# Nanobody designs against a bacterial integrase

Target, a bacterial integrase (possibly a single domain): MSLPGQKTTTSSIDWDDFKSLIFKLERDKNYKYCLLIATGVFTGLRISDLLQLRWCQFDDTNYLNVVEKKTKKPRKIKINPDLLDLIERIQVKMEITDTSQYIFLNRYGTKPIDRSWVNVNLKKIFKKYKIEVEGNVSTHMFRKTLGNRILKLNNYSNESIVLLNSIFQHSSIQLTKVYLGIKEREIMGVYDSLHL

Starting nanobody: QVQLQESGGGLVQAGGSLRLSCAASGSISSYDVFGWYRQAPGKEREFVAAITWGGTTGYADSVKGRFTISRDNAKNTVYLQMNSLKPEDTAVYYCAVRRRFSSDYPYWGQGTQVTVSS

Structure prediction before any mutation:
Amino acid sequence: MSLPGQKTTTSSIDWDDFKSLIFKLERDKNYKYCLLIATGVFTGLRISDLLQLRWCQFDDTNYLNVVEKKTKKPRKIKINPDLLDLIERIQVKMEITDTSQYIFLNRYGTKPIDRSWVNVNLKKIFKKYKIEVEGNVSTHMFRKTLGNRILKLNNYSNESIVLLNSIFQHSSIQLTKVYLGIKEREIMGVYDSLHL
Amino acid sequence: QVQLQESGGGLVQAGGSLRLSCAASGSISSYDVFGWYRQAPGKEREFVAAITWGGTTGYADSVKGRFTISRDNAKNTVYLQMNSLKPEDTAVYYCAVRRRFSSDYPYWGQGTQVTVSS
């Protein structure tokens, strides 16, 4: 049984709303948050690792290598071609000449923007573009958006949950299920969908 | 491996227009970004404009609104339309290519002279 309106377990962006938001942010020249939201959703990185990304970490190999601060574990992330195209477009539009620099700089150009400021601006952005979500708008929604998209594309299979556990580097499969708001009964209902 | 040939330079009166071309040949497939740079006598080479394979453009502040970069991917050719030219635009103009995400341009053309008289 699913609880109606269970917001704390499904604070994610609808995929069509996500795509529309990225388009509108680029159109309106909010390049920093266009990249922040897109990169956050496509990579599933925790915000602390996301904010430390530098331009030179993206190249034509289509891979991003990071060591996650929280787990100290290395991650090799294959980067979607659409994301690479977006990063390149914005790099050129922003006239970036020093690729060793942080992508998400504060207004003074001295260090990455901090998480609390990102949370404030995300709320403003979602209000401005009228993006409806259940639950709070915060940096936590990027990974949930990725997770929910992957689950939906794979009909909520146990294999996709195991893969997401690895992607999110959660200590247990149960933690991943709770994080994504998945109930065991919902997963088992897959057997009821089998047809001859 | 990559050869770049600029053309279209010349002498023009202030307020006039010129169109530069840069044809690329050789092993170009991994070099998606064309750039235009210029160098006036006694000065360092400076960025003018860049364009990605997909058509995204970037411009130096000094040329925004006056210069337009474009490309024809089928011909591996990039263009620089220069309008409202000023004597300060006088320089040798160079075409260059780089890989995506790189700040290095490994291949440069020989350059074409643009002279804007007052």

The site comprised target Trp55 to Asp60 and, further along the chain, a helix and loop spanning Leu84 to Thr99. The nanobody's CDR3 met both stretches, while CDR2 lay against the helix. Numbering is sequential along each chain, with no antibody scheme. All structures and outcomes here were computed, and none was checked by experiment.

## 1. Position 101

The first design had proline in place of Phe101, a CDR3 residue that rested against target Phe58, Asp59, Leu84, Ile87 and Glu88. It was a poorer predicted binder than the start and had no reliable pose. Proline probably could not fill this partly hydrophobic pocket, and may have bent the loop.

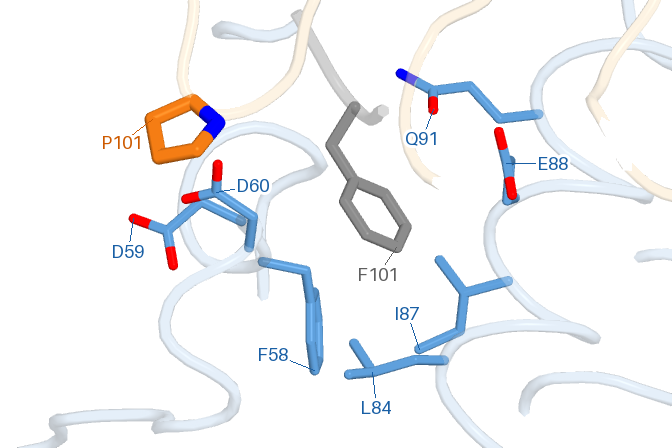
Proline in place of Phe101, overlaid on the earlier pose near target Phe58, Leu84 and Ile87 (old side chain gray, new orange, target blue). These views use one predicted model apiece and draw its polar contacts as dashes; some don't hold up in repeat predictions, and the text doesn't count them.

## 2. Positions 59 and 102

Arginine went in place of Tyr59, which grazed target Glu95, and histidine in place of Ser102, which had no steady partner. Computed binding went up, making this the running best. Arg59's backbone hydrogen-bonded to Glu95, and His102 brushed target Thr99. Binder Tyr31, Arg99 and Arg100 all gained contact with target Asp60, the arginines through salt bridges. Added positive charge may have suited this acidic surface, though neither replacement was tested alone.

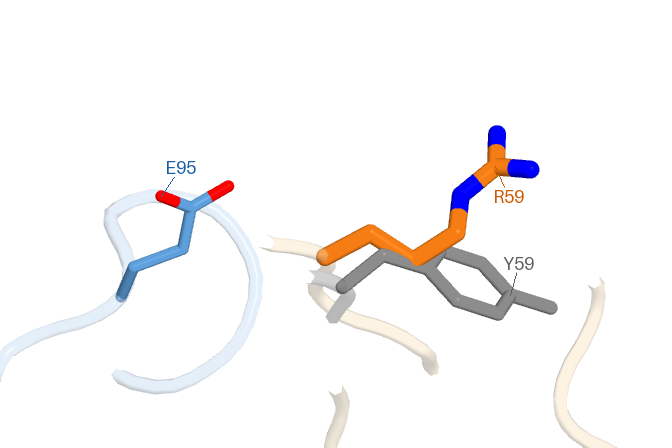
Arginine in place of Tyr59, with target Glu95.

## 3. Positions 52 and 101

This design had glycine in place of Thr52, which lay against target Glu88 and Val92, and leucine in place of the pocket residue Phe101. Computed binding went down sharply, and the pose was uncertain. Both replacements were smaller, so lost packing was a plausible cause.

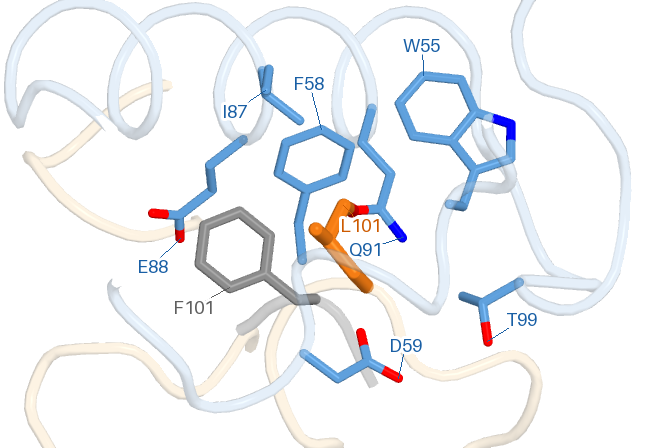
Leucine in place of Phe101, near target Phe58 and Ile87.

## 4. Positions 31, 32, 52 and 102

Arginine went in place of Tyr31, tyrosine in place of Asp32, and serine in place of both Thr52 and His102. Tyr31 had leaned on target Asp60, Asp32 had no steady contact, Thr52 met Glu88 and Val92, and His102 grazed Thr99. The result was a poorer predicted binder than the running best. Arg31 added a salt bridge and hydrogen bond to Asp60, Tyr32 found no partner, and Ser102 still grazed Thr99. Ser52 only skimmed the helix, so losing threonine's methyl group may have contributed.

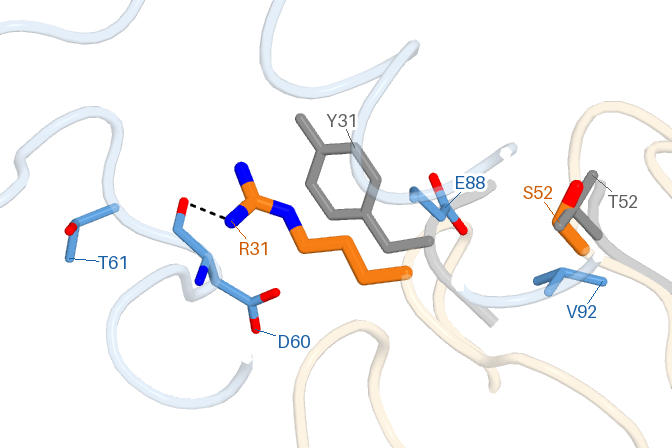
Serine in place of Thr52 and arginine in place of Tyr31, with target Asp60, Glu88 and Val92.

## 5. Positions 57, 58, 101 and 103

The replacements were tyrosine in place of Thr57, alanine in place of Gly58, tryptophan in place of Phe101 and leucine in place of Ser103. Thr57 and Gly58 had brushed the target around Val92, Phe101 filled its pocket, and Ser103 sat against target Thr99. This was a much poorer predicted binder, without a dependable pose. All four residues grew, perhaps crowding the interface.

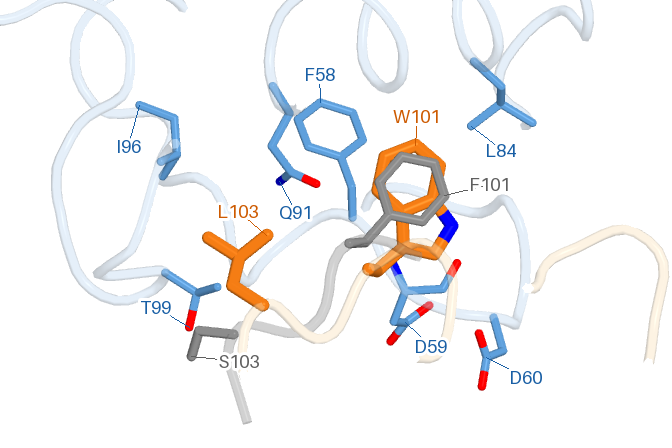
Tryptophan in place of Phe101 and leucine in place of Ser103, near target Phe58, Leu84 and Thr99.

## 6. Positions 99 and 103

Glycine went in place of Arg99, which formed a salt bridge with target Asp60, and alanine in place of Ser103, beside target Thr99. Computed binding went far down, and the model could not place the nanobody with confidence. Losing a charge and a hydroxyl, or loosening CDR3 with glycine, could have been responsible.

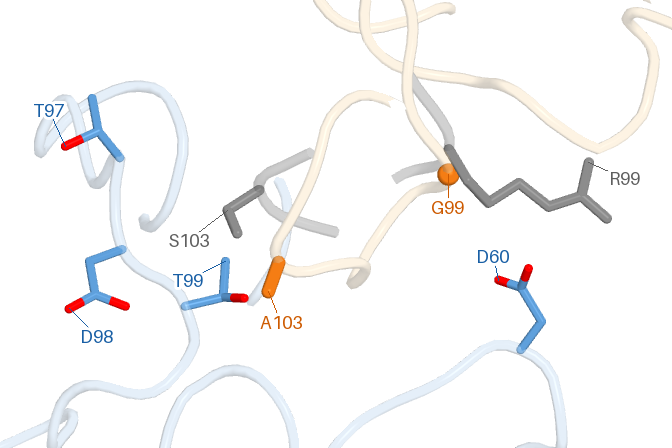
Alanine in place of Ser103 and glycine in place of Arg99, near target Asp60 and Thr99.

## 7. Positions 31 and 98

Here leucine stood in place of Tyr31, which contacted target Asp60, and isoleucine in place of Arg98, which lightly touched target Gln91 and Val92. The design was a far poorer predicted binder, with no settled pose. Purely hydrocarbon side chains may have been ill suited to Asp60 and Gln91.

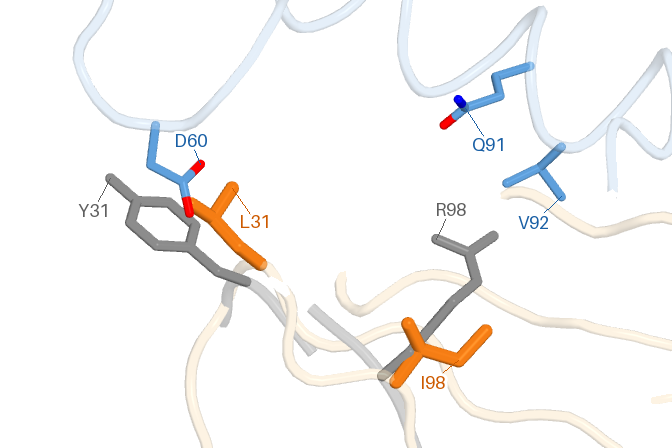
Leucine in place of Tyr31 and isoleucine in place of Arg98, overlaid on the earlier pose near target Asp60, Gln91 and Val92.

## 8. Positions 100 and 101

Glutamine went in place of Arg100, which paired with target Asp60, Asp85 and Glu88, and tyrosine in place of Phe101 in the adjacent pocket. Computed binding went down steeply, leaving no trustworthy pose. Neutral glutamine could not form salt bridges, and tyrosine's hydroxyl may have been costly to bury.

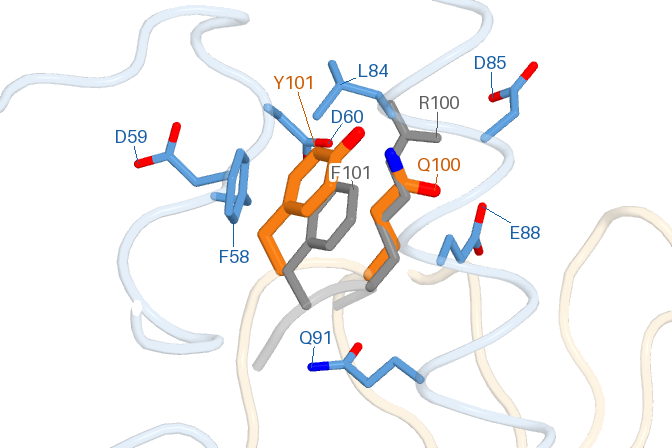
Tyrosine in place of Phe101 and glutamine in place of Arg100, overlaid on the earlier pose near target Phe58, Asp60, Asp85 and Glu88.

## 9. Positions 31, 33, 50 and 57

This design had arginine in place of Tyr31, isoleucine in place of Val33, methionine in place of Ala50 and serine in place of Thr57. Tyr31 had rested on target Asp60, while the others only grazed the helix at Glu88, Val92 or Lys93. It was a better predicted binder and became the running best. Met50 settled against target Val92 and Glu95, Arg31 stayed on Asp60, and Ile33 and Ser57 made light contact. Binder Phe47 reached target Thr97, and the backbones of Phe101 and Ser103 hydrogen-bonded to target Thr99. Methionine may have filled a gap, but the four replacements shared the credit.

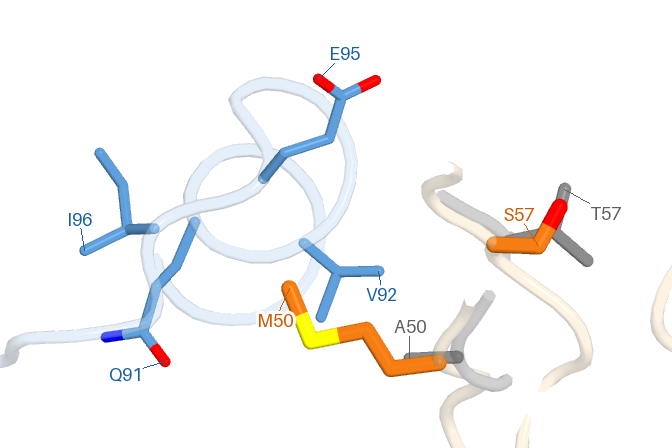
Methionine in place of Ala50 and serine in place of Thr57, with target Val92 and Glu95.

## 10. Positions 33, 58, 100 and 101

Leucine went in place of Ile33, threonine in place of Gly58, histidine in place of Arg100 and isoleucine in place of Phe101. The first two had brushed target Val92, while Arg100 held three acidic residues and Phe101 occupied its pocket. A much poorer predicted binder resulted, its pose unresolved. Losing both the arginine's charge and the phenyl ring seemed the likeliest reason.

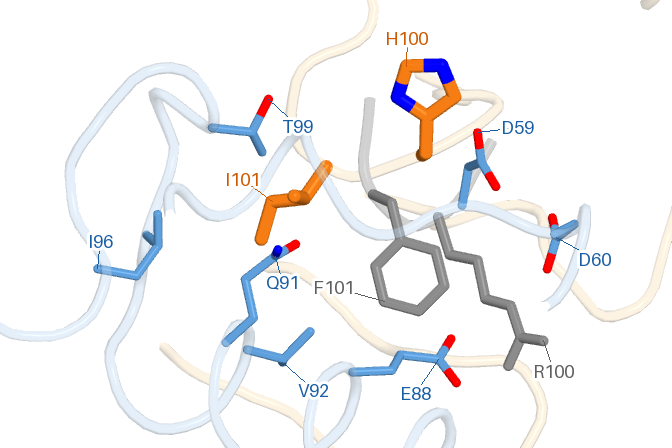
Isoleucine in place of Phe101 and histidine in place of Arg100, overlaid on the earlier pose near target Asp59, Asp60 and Glu88.

## 11. Position 100

The sole replacement was lysine in place of Arg100, the partner of target Asp60, Asp85 and Glu88. Computed binding went far down. Lysine kept only Glu88, and new contacts from binder Arg98 to target Gln91 and binder Arg99 to Asp60 did not compensate. Charge alone was apparently insufficient, since arginine's broad guanidinium group can engage several carboxylates at once.

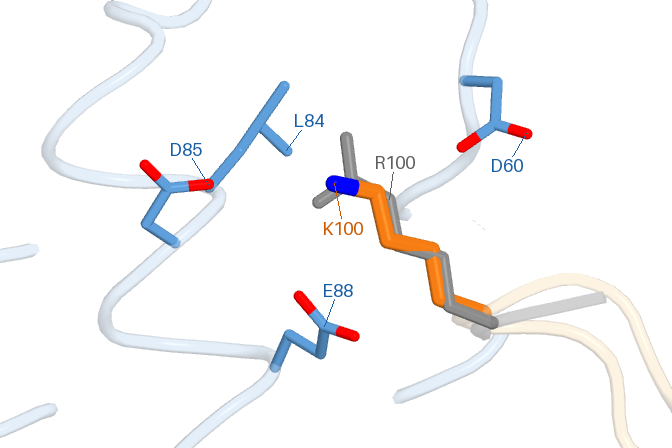
Lysine in place of Arg100, with target Asp60, Asp85 and Glu88.

## 12. Positions 56, 57, 58 and 103

Glutamate went in place of Thr56, methionine in place of Ser57, leucine in place of Gly58 and arginine in place of Ser103. Thr56 had lain across target Arg89, Val92 and Lys93, its two neighbours grazed Val92, and Ser103 met target Asp98 and Thr99. This was a far poorer predicted binder. Leu58 reached target Glu95 and Thr97, and Arg103 reached target Cys56 and Ser100. However, Glu56 kept only Val92, which binder Met50 and Thr52 both lost. The bulkier residues may have lifted CDR2 off the helix.

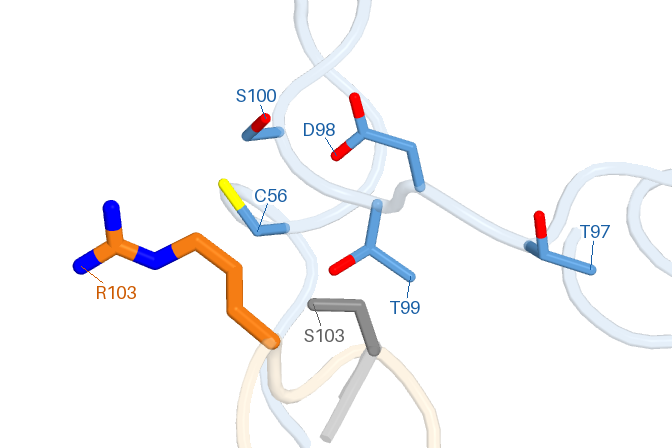
Arginine in place of Ser103, with target Cys56, Thr99 and Ser100.

## 13. Positions 33 and 57

This design had lysine in place of Ile33 and isoleucine in place of Ser57, both lightly touching the target helix around Val92. Computed binding went down heavily, and no clear pose emerged. Such faint original contacts did not explain the loss.

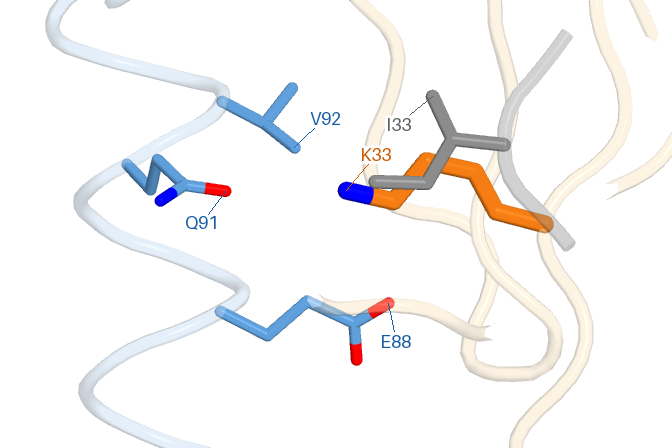
Lysine in place of Ile33, near target Glu88, Gln91 and Val92.

## 14. Positions 52 and 101

Arginine went in place of Thr52, against target Glu88 and Val92, and histidine in place of Phe101 in the pocket. The pair gave a much poorer predicted binder that could not be reliably positioned. Arginine may have been too large there, or histidine too polar.

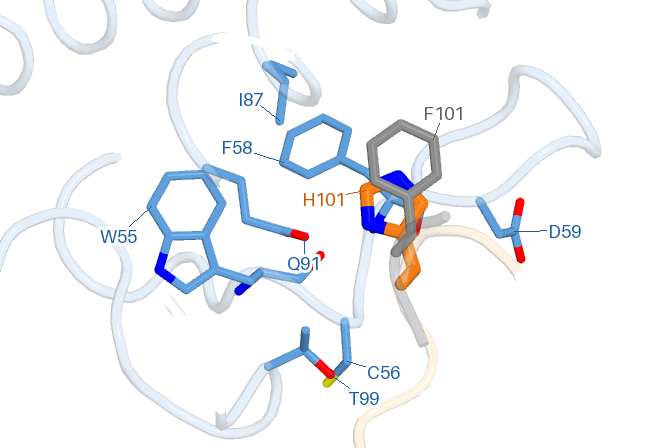
Histidine in place of Phe101, overlaid on the earlier pose near target Phe58 and Ile87.

## 15. Positions 50 and 99

Phenylalanine stood in place of Met50, which covered target Val92 and Glu95, and histidine in place of Arg99, now only brushing target Asp60. Computed binding went far down, with the pose in doubt. A rigid ring may not have fitted where methionine did, though the lost charge could also have mattered.

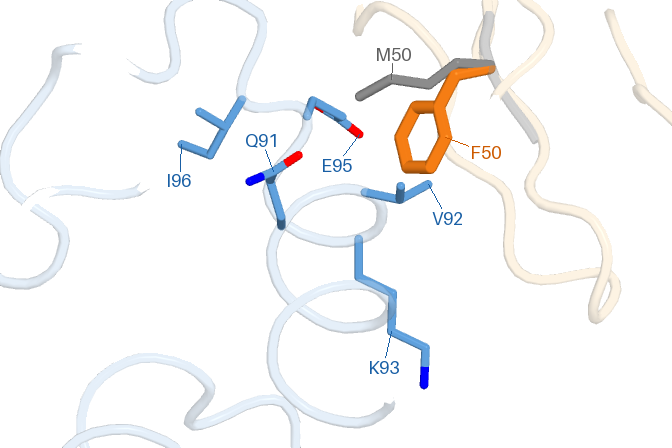
Phenylalanine in place of Met50, overlaid on the earlier pose near target Val92, Glu95 and Ile96.

## 16. Position 32

Tyrosine went in place of Asp32, a CDR1 residue with no steady target contact. Computed binding went up, and this became the running best. Tyr32 had no steady contact either, but binder Met50 reached target Ile96, and Arg98 hydrogen-bonded to target Gln91 and the Ile96 backbone. The effect was presumably indirect, through loop shape or reduced negative charge. In design 4, the accompanying replacements may have masked it.

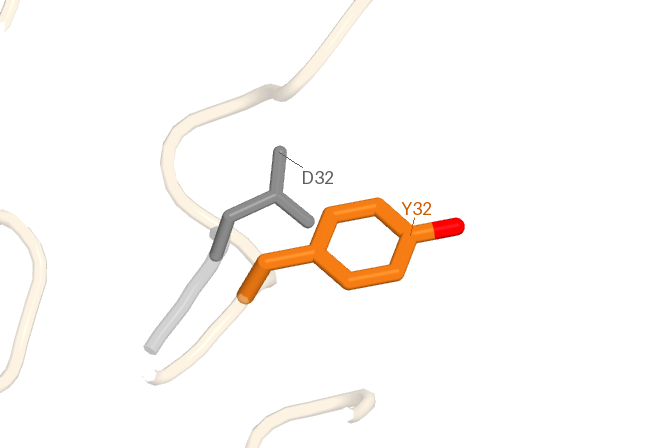
Tyrosine in place of Asp32, with no target residue close enough to draw.

## 17. Position 50

This design had alanine in place of Met50, which lay against target Val92, Glu95 and Ile96. It was a far poorer predicted binder. Alanine merely grazed Val92, and binder Thr56, Arg98 and Arg100 each lost a contact. Methionine thus appeared to support neighbouring interactions as well as its own.

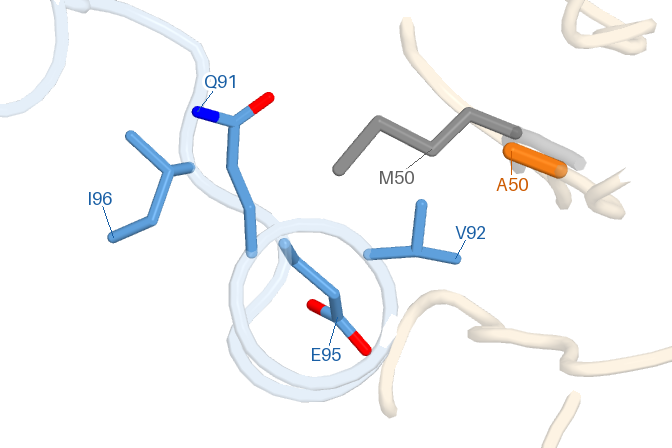
Alanine in place of Met50, with target Val92, Glu95 and Ile96.

## What the predictions favored

Design 16 was the overall best, a far better predicted binder than the start, with a moderately confident interface. It carried Arg31, Tyr32, Ile33, Met50, Ser57, Arg59 and His102.

Final nanobody: QVQLQESGGGLVQAGGSLRLSCAASGSISSRYIFGWYRQAPGKEREFVAMITWGGTSGRADSVKGRFTISRDNAKNTVYLQMNSLKPEDTAVYYCAVRRRFHSDYPYWGQGTQVTVSS

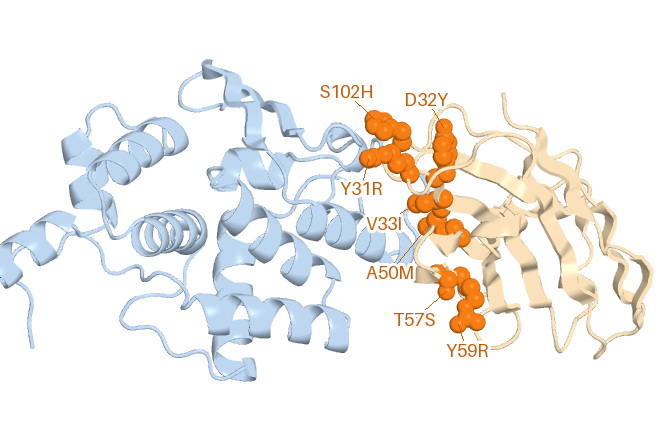
The final complex, with the target pale blue, the nanobody pale orange and the changed side chains as orange spheres.

The predictions favored arginine at binder position 100, bridging target Asp60, Asp85 and Glu88, and phenylalanine at 101, against target Phe58, Leu84 and Ile87. They also favored a long, flexible methionine at 50, over target Val92, Glu95 and Ile96, and tyrosine over aspartate at 32.

With less direct evidence, the model preferred compact threonines at binder positions 52 and 56 on the helix, and serine at 103 hydrogen-bonding to target Thr97 and Thr99. Arginines at 31 and 98 suited target Asp60 and Gln91, respectively.

The clearest things to avoid were lysine at 100, alanine at 50 and proline at 101. Every other design that altered Phe101, removed Arg98 or Arg99, or enlarged positions 57 or 58 was also a poorer predicted binder, although each carried additional replacements.